Client: The target is a TetR family transcriptional regulator C-terminal domain-containing protein from Alphaproteobacteria.

Target sequence: MLHAESSATTPIEAENGRQRLLRYWQAWLDPDAGETAGRGWAEDCLAVKLSAEVADLSEAMRMVLSDGIERVLHRITTLIVEARDDGSLPPGPEPEALAQVLYQMWLGAALLAKLTRSHMPMQRAMVATKQLLACPADPTLQTKGTA

Starting binder: EDFSIDEFEEDFREIESSDDPEFARIASILVDSFSSLRRRRARDESDDADEFLDDQYYAAYRLLRVLARIYRRR

In silico complex, binder last:
Amino acid sequence: MLHAESSATTPIEAENGRQRLLRYWQAWLDPDAGETAGRGWAEDCLAVKLSAEVADLSEAMRMVLSDGIERVLHRITTLIVEARDDGSLPPGPEPEALAQVLYQMWLGAALLAKLTRSHMPMQRAMVATKQLLACPADPTLQTKGTA
Amino acid sequence: EDFSIDEFEEDFREIESSDDPEFARIASILVDSFSSLRRRRARDESDDADEFLDDQYYAAYRLLRVLARIYRRR
């Protein structure tokens, strides 16, 4: 079978799981021109905008927001699993735990970007996301009594 | 699915102009977020983004409904 790398045409037409997963976070970075006043997905993230406001105001509102976060975590988890299944990501940490760590990091990045009026925290979160998605499972978390 | 908040529009206007600044601020954030998410959904440029936007759009809608109900009880 002729190796396709000679084509220089990376298979951009067939988006792999890693690319789909990263496109999700790329949407956090890219503000719409003009219409949403620079609002990327991070600017519309209800968790960033409302968690502190609603958590103590109404149990019903807290539960709606919590439910929405759980749905996002499930979608990220599914995307990680799919990307590992198609080989575009290597094996690594448990998908649900990784999804939660990534989501937490992006919430913090979005908050900092808002407070500092800078996209730098979001850009750094993207670099870290790529590193974490490629990271093998932590051998120390397997704790087979080697300590 | 395109949700309507027309039946609560007067409630949100009242909440935003009320003497309760916390409710007014939350209502303003939610109405703005709902409108922004609705516009982004309408552009429909990506299947994966659509699912995520749908979840956020639905959450914003549910929060607006709960807020209106809380306010009506006052």

Consultant: All structures and effects on binding here are computed predictions, with nothing measured in an assay.

Client: What do F52Y and A60M, both in the binder's helix 3, do to the starting template?

Consultant: They give a predicted loss. Binder F52 rests against target Y24 and V72, whereas the tyrosine meets target W41 instead. Binder position 60 only grazes target L46 either way. The added hydroxyl may displace the ring, though the bulkier methionine could also be responsible.

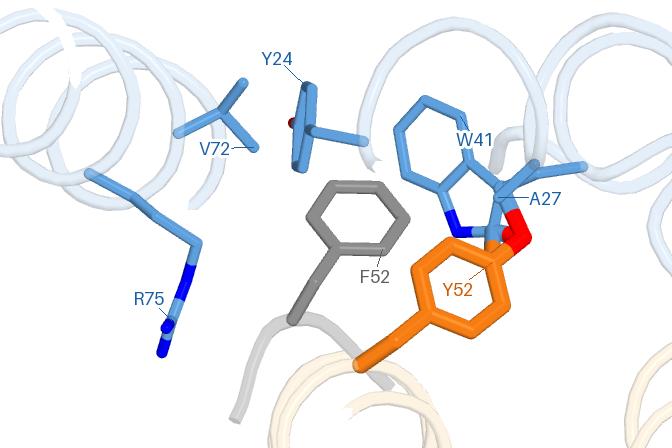
F52Y near target Y24, W41 and V72, with the old side chain gray, the new one orange and target residues blue. Only one of the repeated predictions is pictured each time, with dashes for its possible hydrogen bonds; the text goes by what most predictions agree on, which may be fewer bonds.

Client: What about E22D and L37I in helix 2?

Consultant: Also a predicted loss. Shortening binder residue 22 removes a close approach to the like-charged target E53, and residue 37 still meets target D44. Neither explains the result, although binder F52 loses contact with target V72.

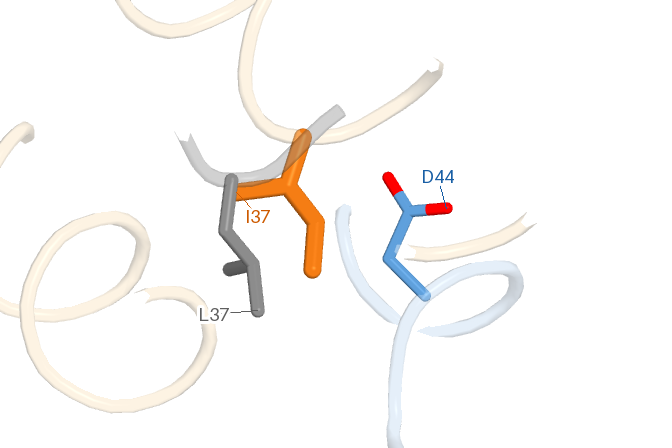
L37I beside target D44.

Client: And S36Y in helix 2 with L67W in helix 3?

Consultant: This mutant shows a predicted loss. The tyrosine trades a hydrogen bond to target D44 for packing against target G40, W41 and D44, while the tryptophan stays on target M61. Binder F23 leaves target L57, so the extra bulk may shift the helices.

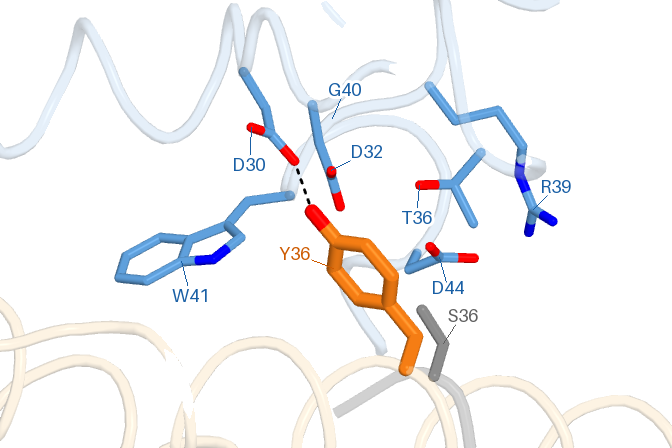
S36Y among target G40, W41 and D44.

Client: How do L63F and L67M in helix 3 fare?

Consultant: The predicted loss is large. Both template leucines touch target M61, and binder L63 also reaches target V64. The mutant cannot be placed reliably on the target, so its contacts are unknown.

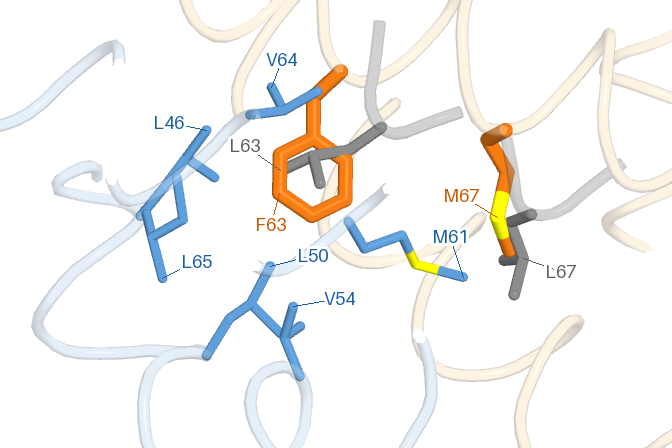
L63F and L67M near target L46, L50, M61 and V64.

Client: Suppose L63F comes with I29V in helix 2?

Consultant: Again a large predicted loss, with no dependable binding arrangement. In the template, binder I29 lies against target K49 and L50. L63F is common to both mutants, suggesting that a rigid ring fits poorly beside target M61 and V64, though it is never tested alone.

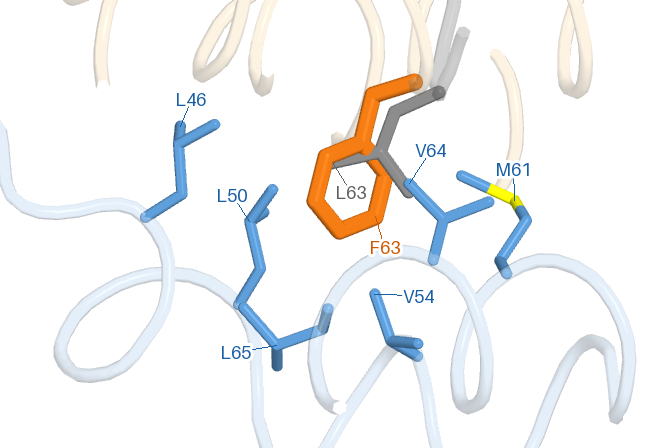
L63F near target L50, M61, V64 and L65.

Client: What happens with R40S in helix 2 and F52V in helix 3?

Consultant: A large predicted loss follows. Binder R40 forms a salt bridge with target D44, leans on target W41 and hydrogen bonds to the backbone of target R39; serine keeps none of this. The valine touches target Y24 and W41 but misses V72. Either shortened side chain could be costly.

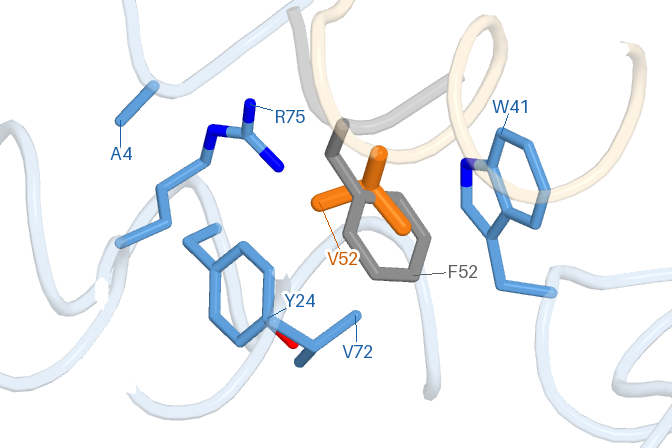
F52V near target Y24, W41 and V72.

Client: How about E22R in helix 2 with A49L in helix 3?

Consultant: That brings a predicted gain, and both substitutions enter the template. The arginine only brushes target L57 but removes a negative charge near target E53. The leucine reaches target R23 and W41, where alanine has no stable contact, and binder D48 gains a salt bridge with target R20. Less repulsion and more packing may both contribute.

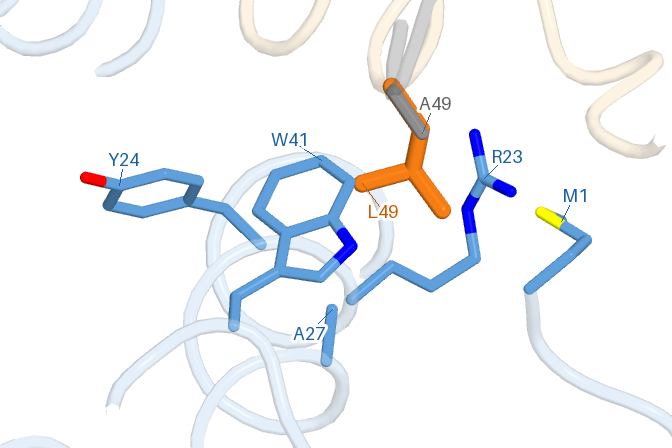
A49L near target R23, Y24 and W41.

Client: On that template, what do R43M in helix 2 and L53R in helix 3 do?

Consultant: Predicted binding is essentially unchanged. The methionine gives up a salt bridge with target D32, which therefore seems dispensable. Binder residue 53 still touches target W41, perhaps because arginine's hydrocarbon stem can stand in for leucine.

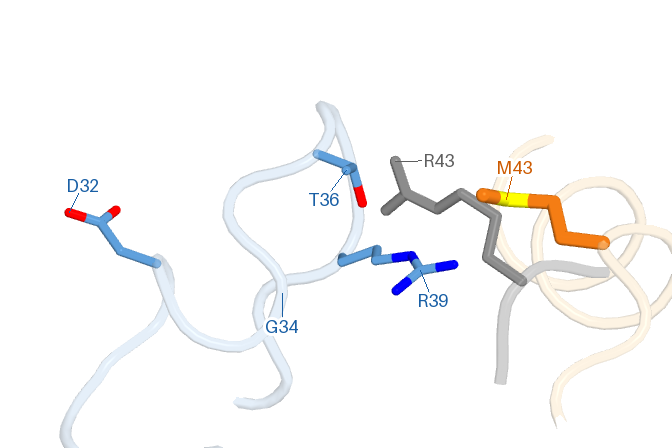
R43M near target D32, G34 and R39.

Client: And R40H in helix 2 with V66F in helix 3?

Consultant: The prediction stays level, so the template stands. Histidine replaces the salt bridge to target D44 with a hydrogen bond and lies against target D32, G40 and W41, plausibly covering much of arginine's role. The phenylalanine keeps target A60 and M61 and adds V64, without net benefit to the pair.

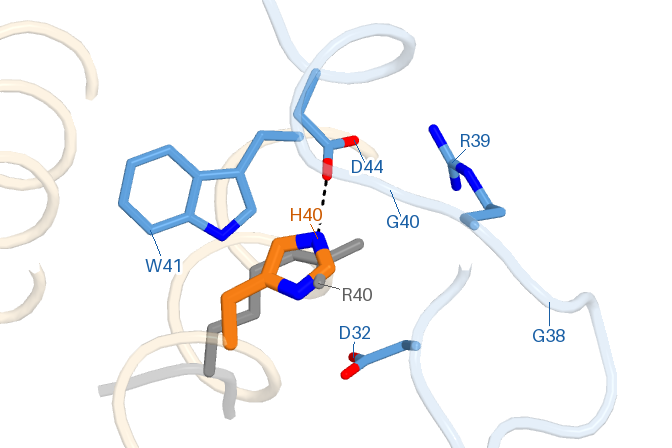
R40H among target D32, G40, W41 and D44.

Client: What of F23Q and R39A in the binder's helix 2?

Consultant: Neither a predicted gain nor a loss. Glutamine touches target L57 as phenylalanine does, so a ring appears unnecessary there. Binder residue 39 has no consistent partner before or after.

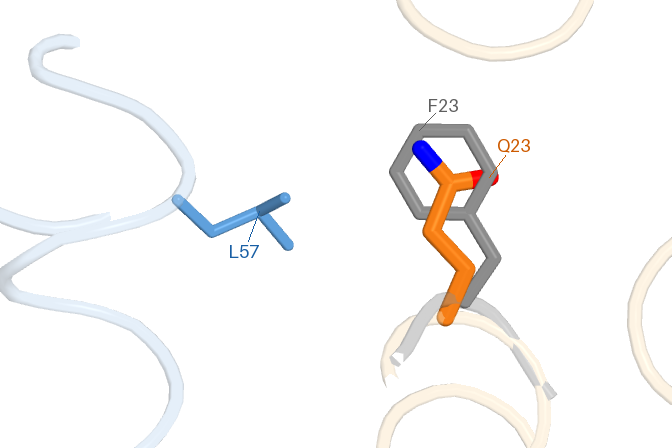
F23Q beside target L57.

Client: How does the mutant with L49M and F52D in helix 3 compare?

Consultant: It is predicted to match the template, roughly. Binder residue 49 loses its packing on target R23 and W41. The aspartate gives up target V72, I76 and L79, but hydrogen bonds to target Y24 and forms a salt bridge with target R75. These polar partners may compensate for the lost hydrophobic contact.

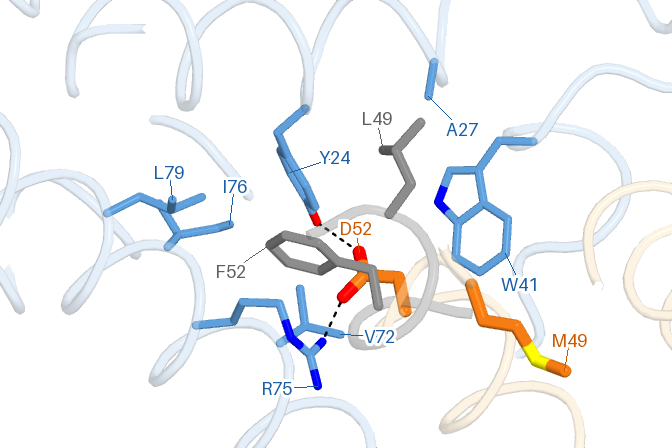
F52D and L49M near target Y24, W41, V72 and R75.

Client: What comes of S33V in helix 2 and Y58R in helix 3?

Consultant: A predicted gain, and both join the template. The valine exchanges a hydrogen bond to target K49 for packing against target D44 and L46. Binder residue 58 goes from grazing target R71 to having no regular partner. Elsewhere, binder I26 reaches target L50, and salt bridges link binder D32 to target R39 and binder R39 to target E35. Helix 2 may sit better, but neither substitution can take sole credit.

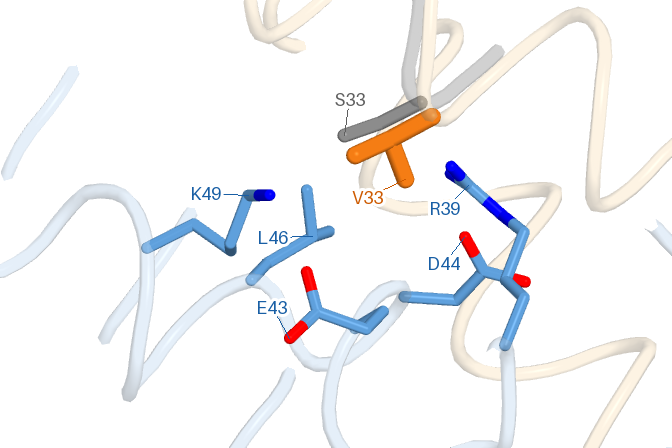
S33V near target D44, L46 and K49.

Client: Then R39I in the binder's helix 2, with E45R in the following loop?

Consultant: Little changes in the prediction. Isoleucine removes both the salt bridge to target E35 and a positive charge near target R39, effects that may cancel. Binder residue 45 makes no lasting contact in either form.

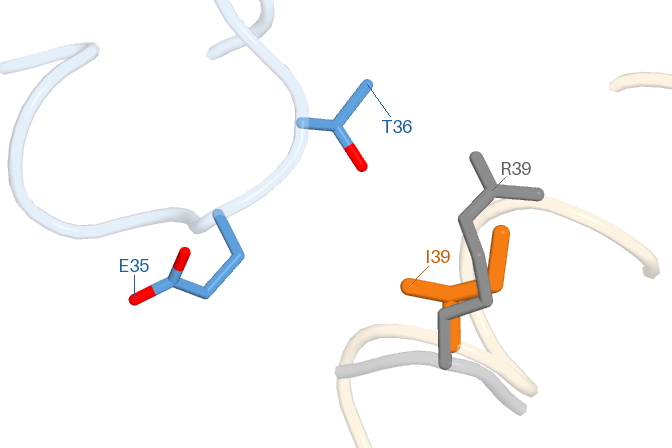
Binder R39I near target E35 and T36.

Client: What about V33A in helix 2 and D47P in helix 3?

Consultant: The pair is predicted to be neutral. Alanine leaves target D44 and only skims target L46, which cautions against crediting the earlier gain to valine's packing alone. Binder residue 47 has no stable target contact either way, and sits at the helix's start, where proline is often tolerated.

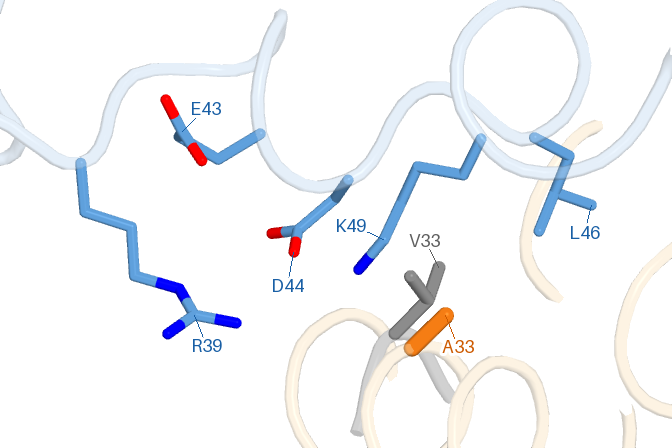
V33A near target D44, L46 and K49.

Client: And R25K in helix 2 with L63I in helix 3?

Consultant: Those produce a predicted loss. Lysine preserves the salt bridge with target E53. Isoleucine keeps target M61 and V64 but swaps L46 for L50 and L65, while binder L30 loses target L50. Branching closer to the backbone may disturb how the two helices share this hydrophobic patch.

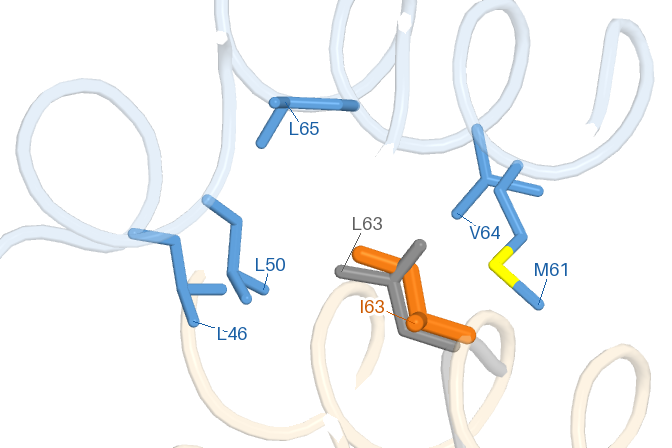
L63I among target L46, L50, M61, V64 and L65.

Client: How do E1M at the binder's N-terminus and S46D in the loop before helix 3 fare?

Consultant: Predicted binding holds steady. Binder residue 1 engages nothing in either form. The aspartate turns a hydrogen bond with target R23 into a salt bridge, but also approaches target E15, where repulsion may offset the benefit.

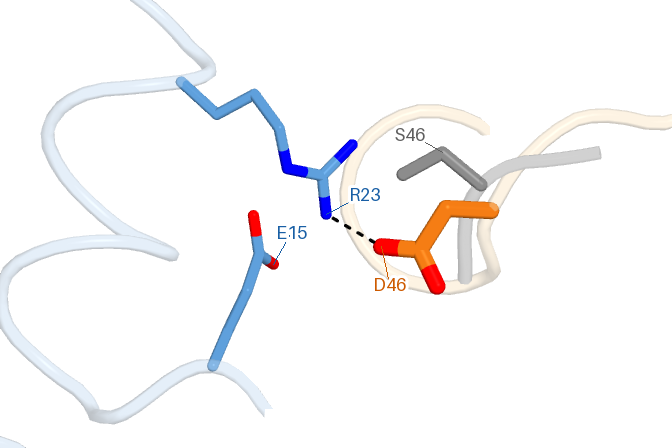
S46D near target E15 and R23.

Client: What do L37A in helix 2 and F52T in helix 3 give?

Consultant: They give a large predicted loss. Alanine no longer reaches target D44. Threonine retains target Y24 and W41 but loses V72, R75, I76 and L79. Unlike aspartate, it offers no salt bridge in return, which may matter alongside the missing leucine.

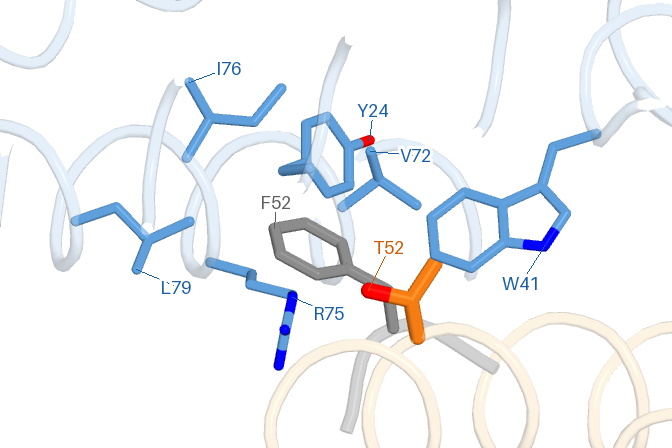
F52T near target Y24, W41, V72, R75, I76 and L79.

Client: And R22K in helix 2 with A60Q in the binder's helix 3?

Consultant: Here too the predicted loss is large. Lysine keeps the positive charge and settles against target L57, which arginine only brushes. Glutamine loses alanine's contact with target L46, and binder L37 parts from target D44. A shortage of room at binder position 60 would fit both this and the A60M mutant, though neither isolates it.

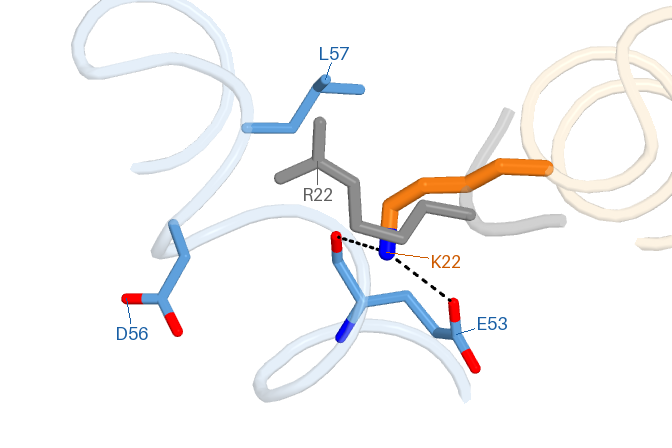
R22K near target E53, D56 and L57.

Client: What about R39E and R40K in the binder's helix 2?

Consultant: No appreciable change is predicted. Binder residue 39 loses both its attraction to target E35 and its like-charge approach to target R39. The lysine drops target D32, E35 and G40 but holds D44, W41 and the R39 backbone, which may be the contacts that matter.

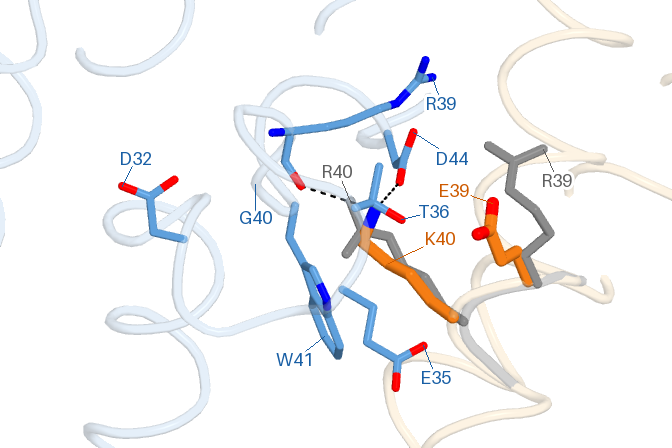
Binder R40K and R39E near target E35, R39, W41 and D44.

Client: Which design is best overall?

Consultant: The template carrying E22R, S33V, A49L and Y58R, a large predicted gain over the start, with a confidently modelled interface.

Its sequence: EDFSIDEFEEDFREIESSDDPRFARIASILVDVFSSLRRRRARDESDDLDEFLDDQYRAAYRLLRVLARIYRRR

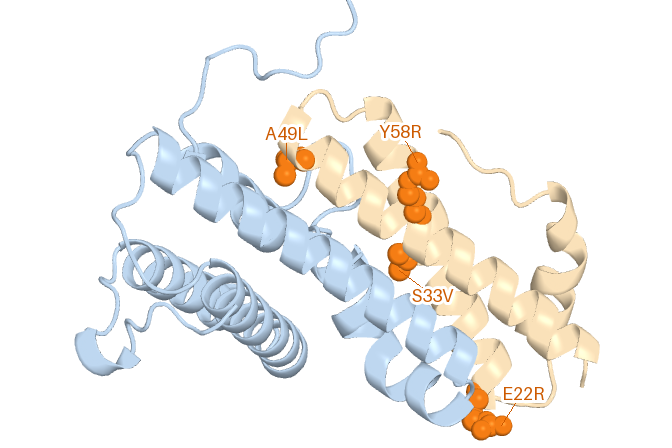
The final complex, with the target pale blue, the binder pale orange and side chains that differ from the start as orange spheres.

Client: So what does this target want from a binder?

Consultant: The predictions favor two helices covering its hydrophobic surface, though paired substitutions make each position's preference an inference. Binder I26, I29 and L30 cover target L50, while binder L63, V66, L67 and I70 gather around target M61. Leucine looks best at binder position 63, alanine at 60 and leucine at 37. Binder L49 and F52 cover target Y24 and W41, with aspartate a possible alternative at 52.

Around that packing, the predictions favor arginine, lysine or histidine at binder position 40 to bond with target D44, and arginine over an acid at 22. The best design also pairs binder R25 with target E53, binder D48 with target R20, and binder E51 and D55 with target R75.

On the binder, they argue against phenylalanine or isoleucine at 63, larger residues at 60, serine at 40, tyrosine, valine or threonine at 52, and bulky aromatics at 36 and 67 together. A salt bridge that also brings like charges close is expected to add little.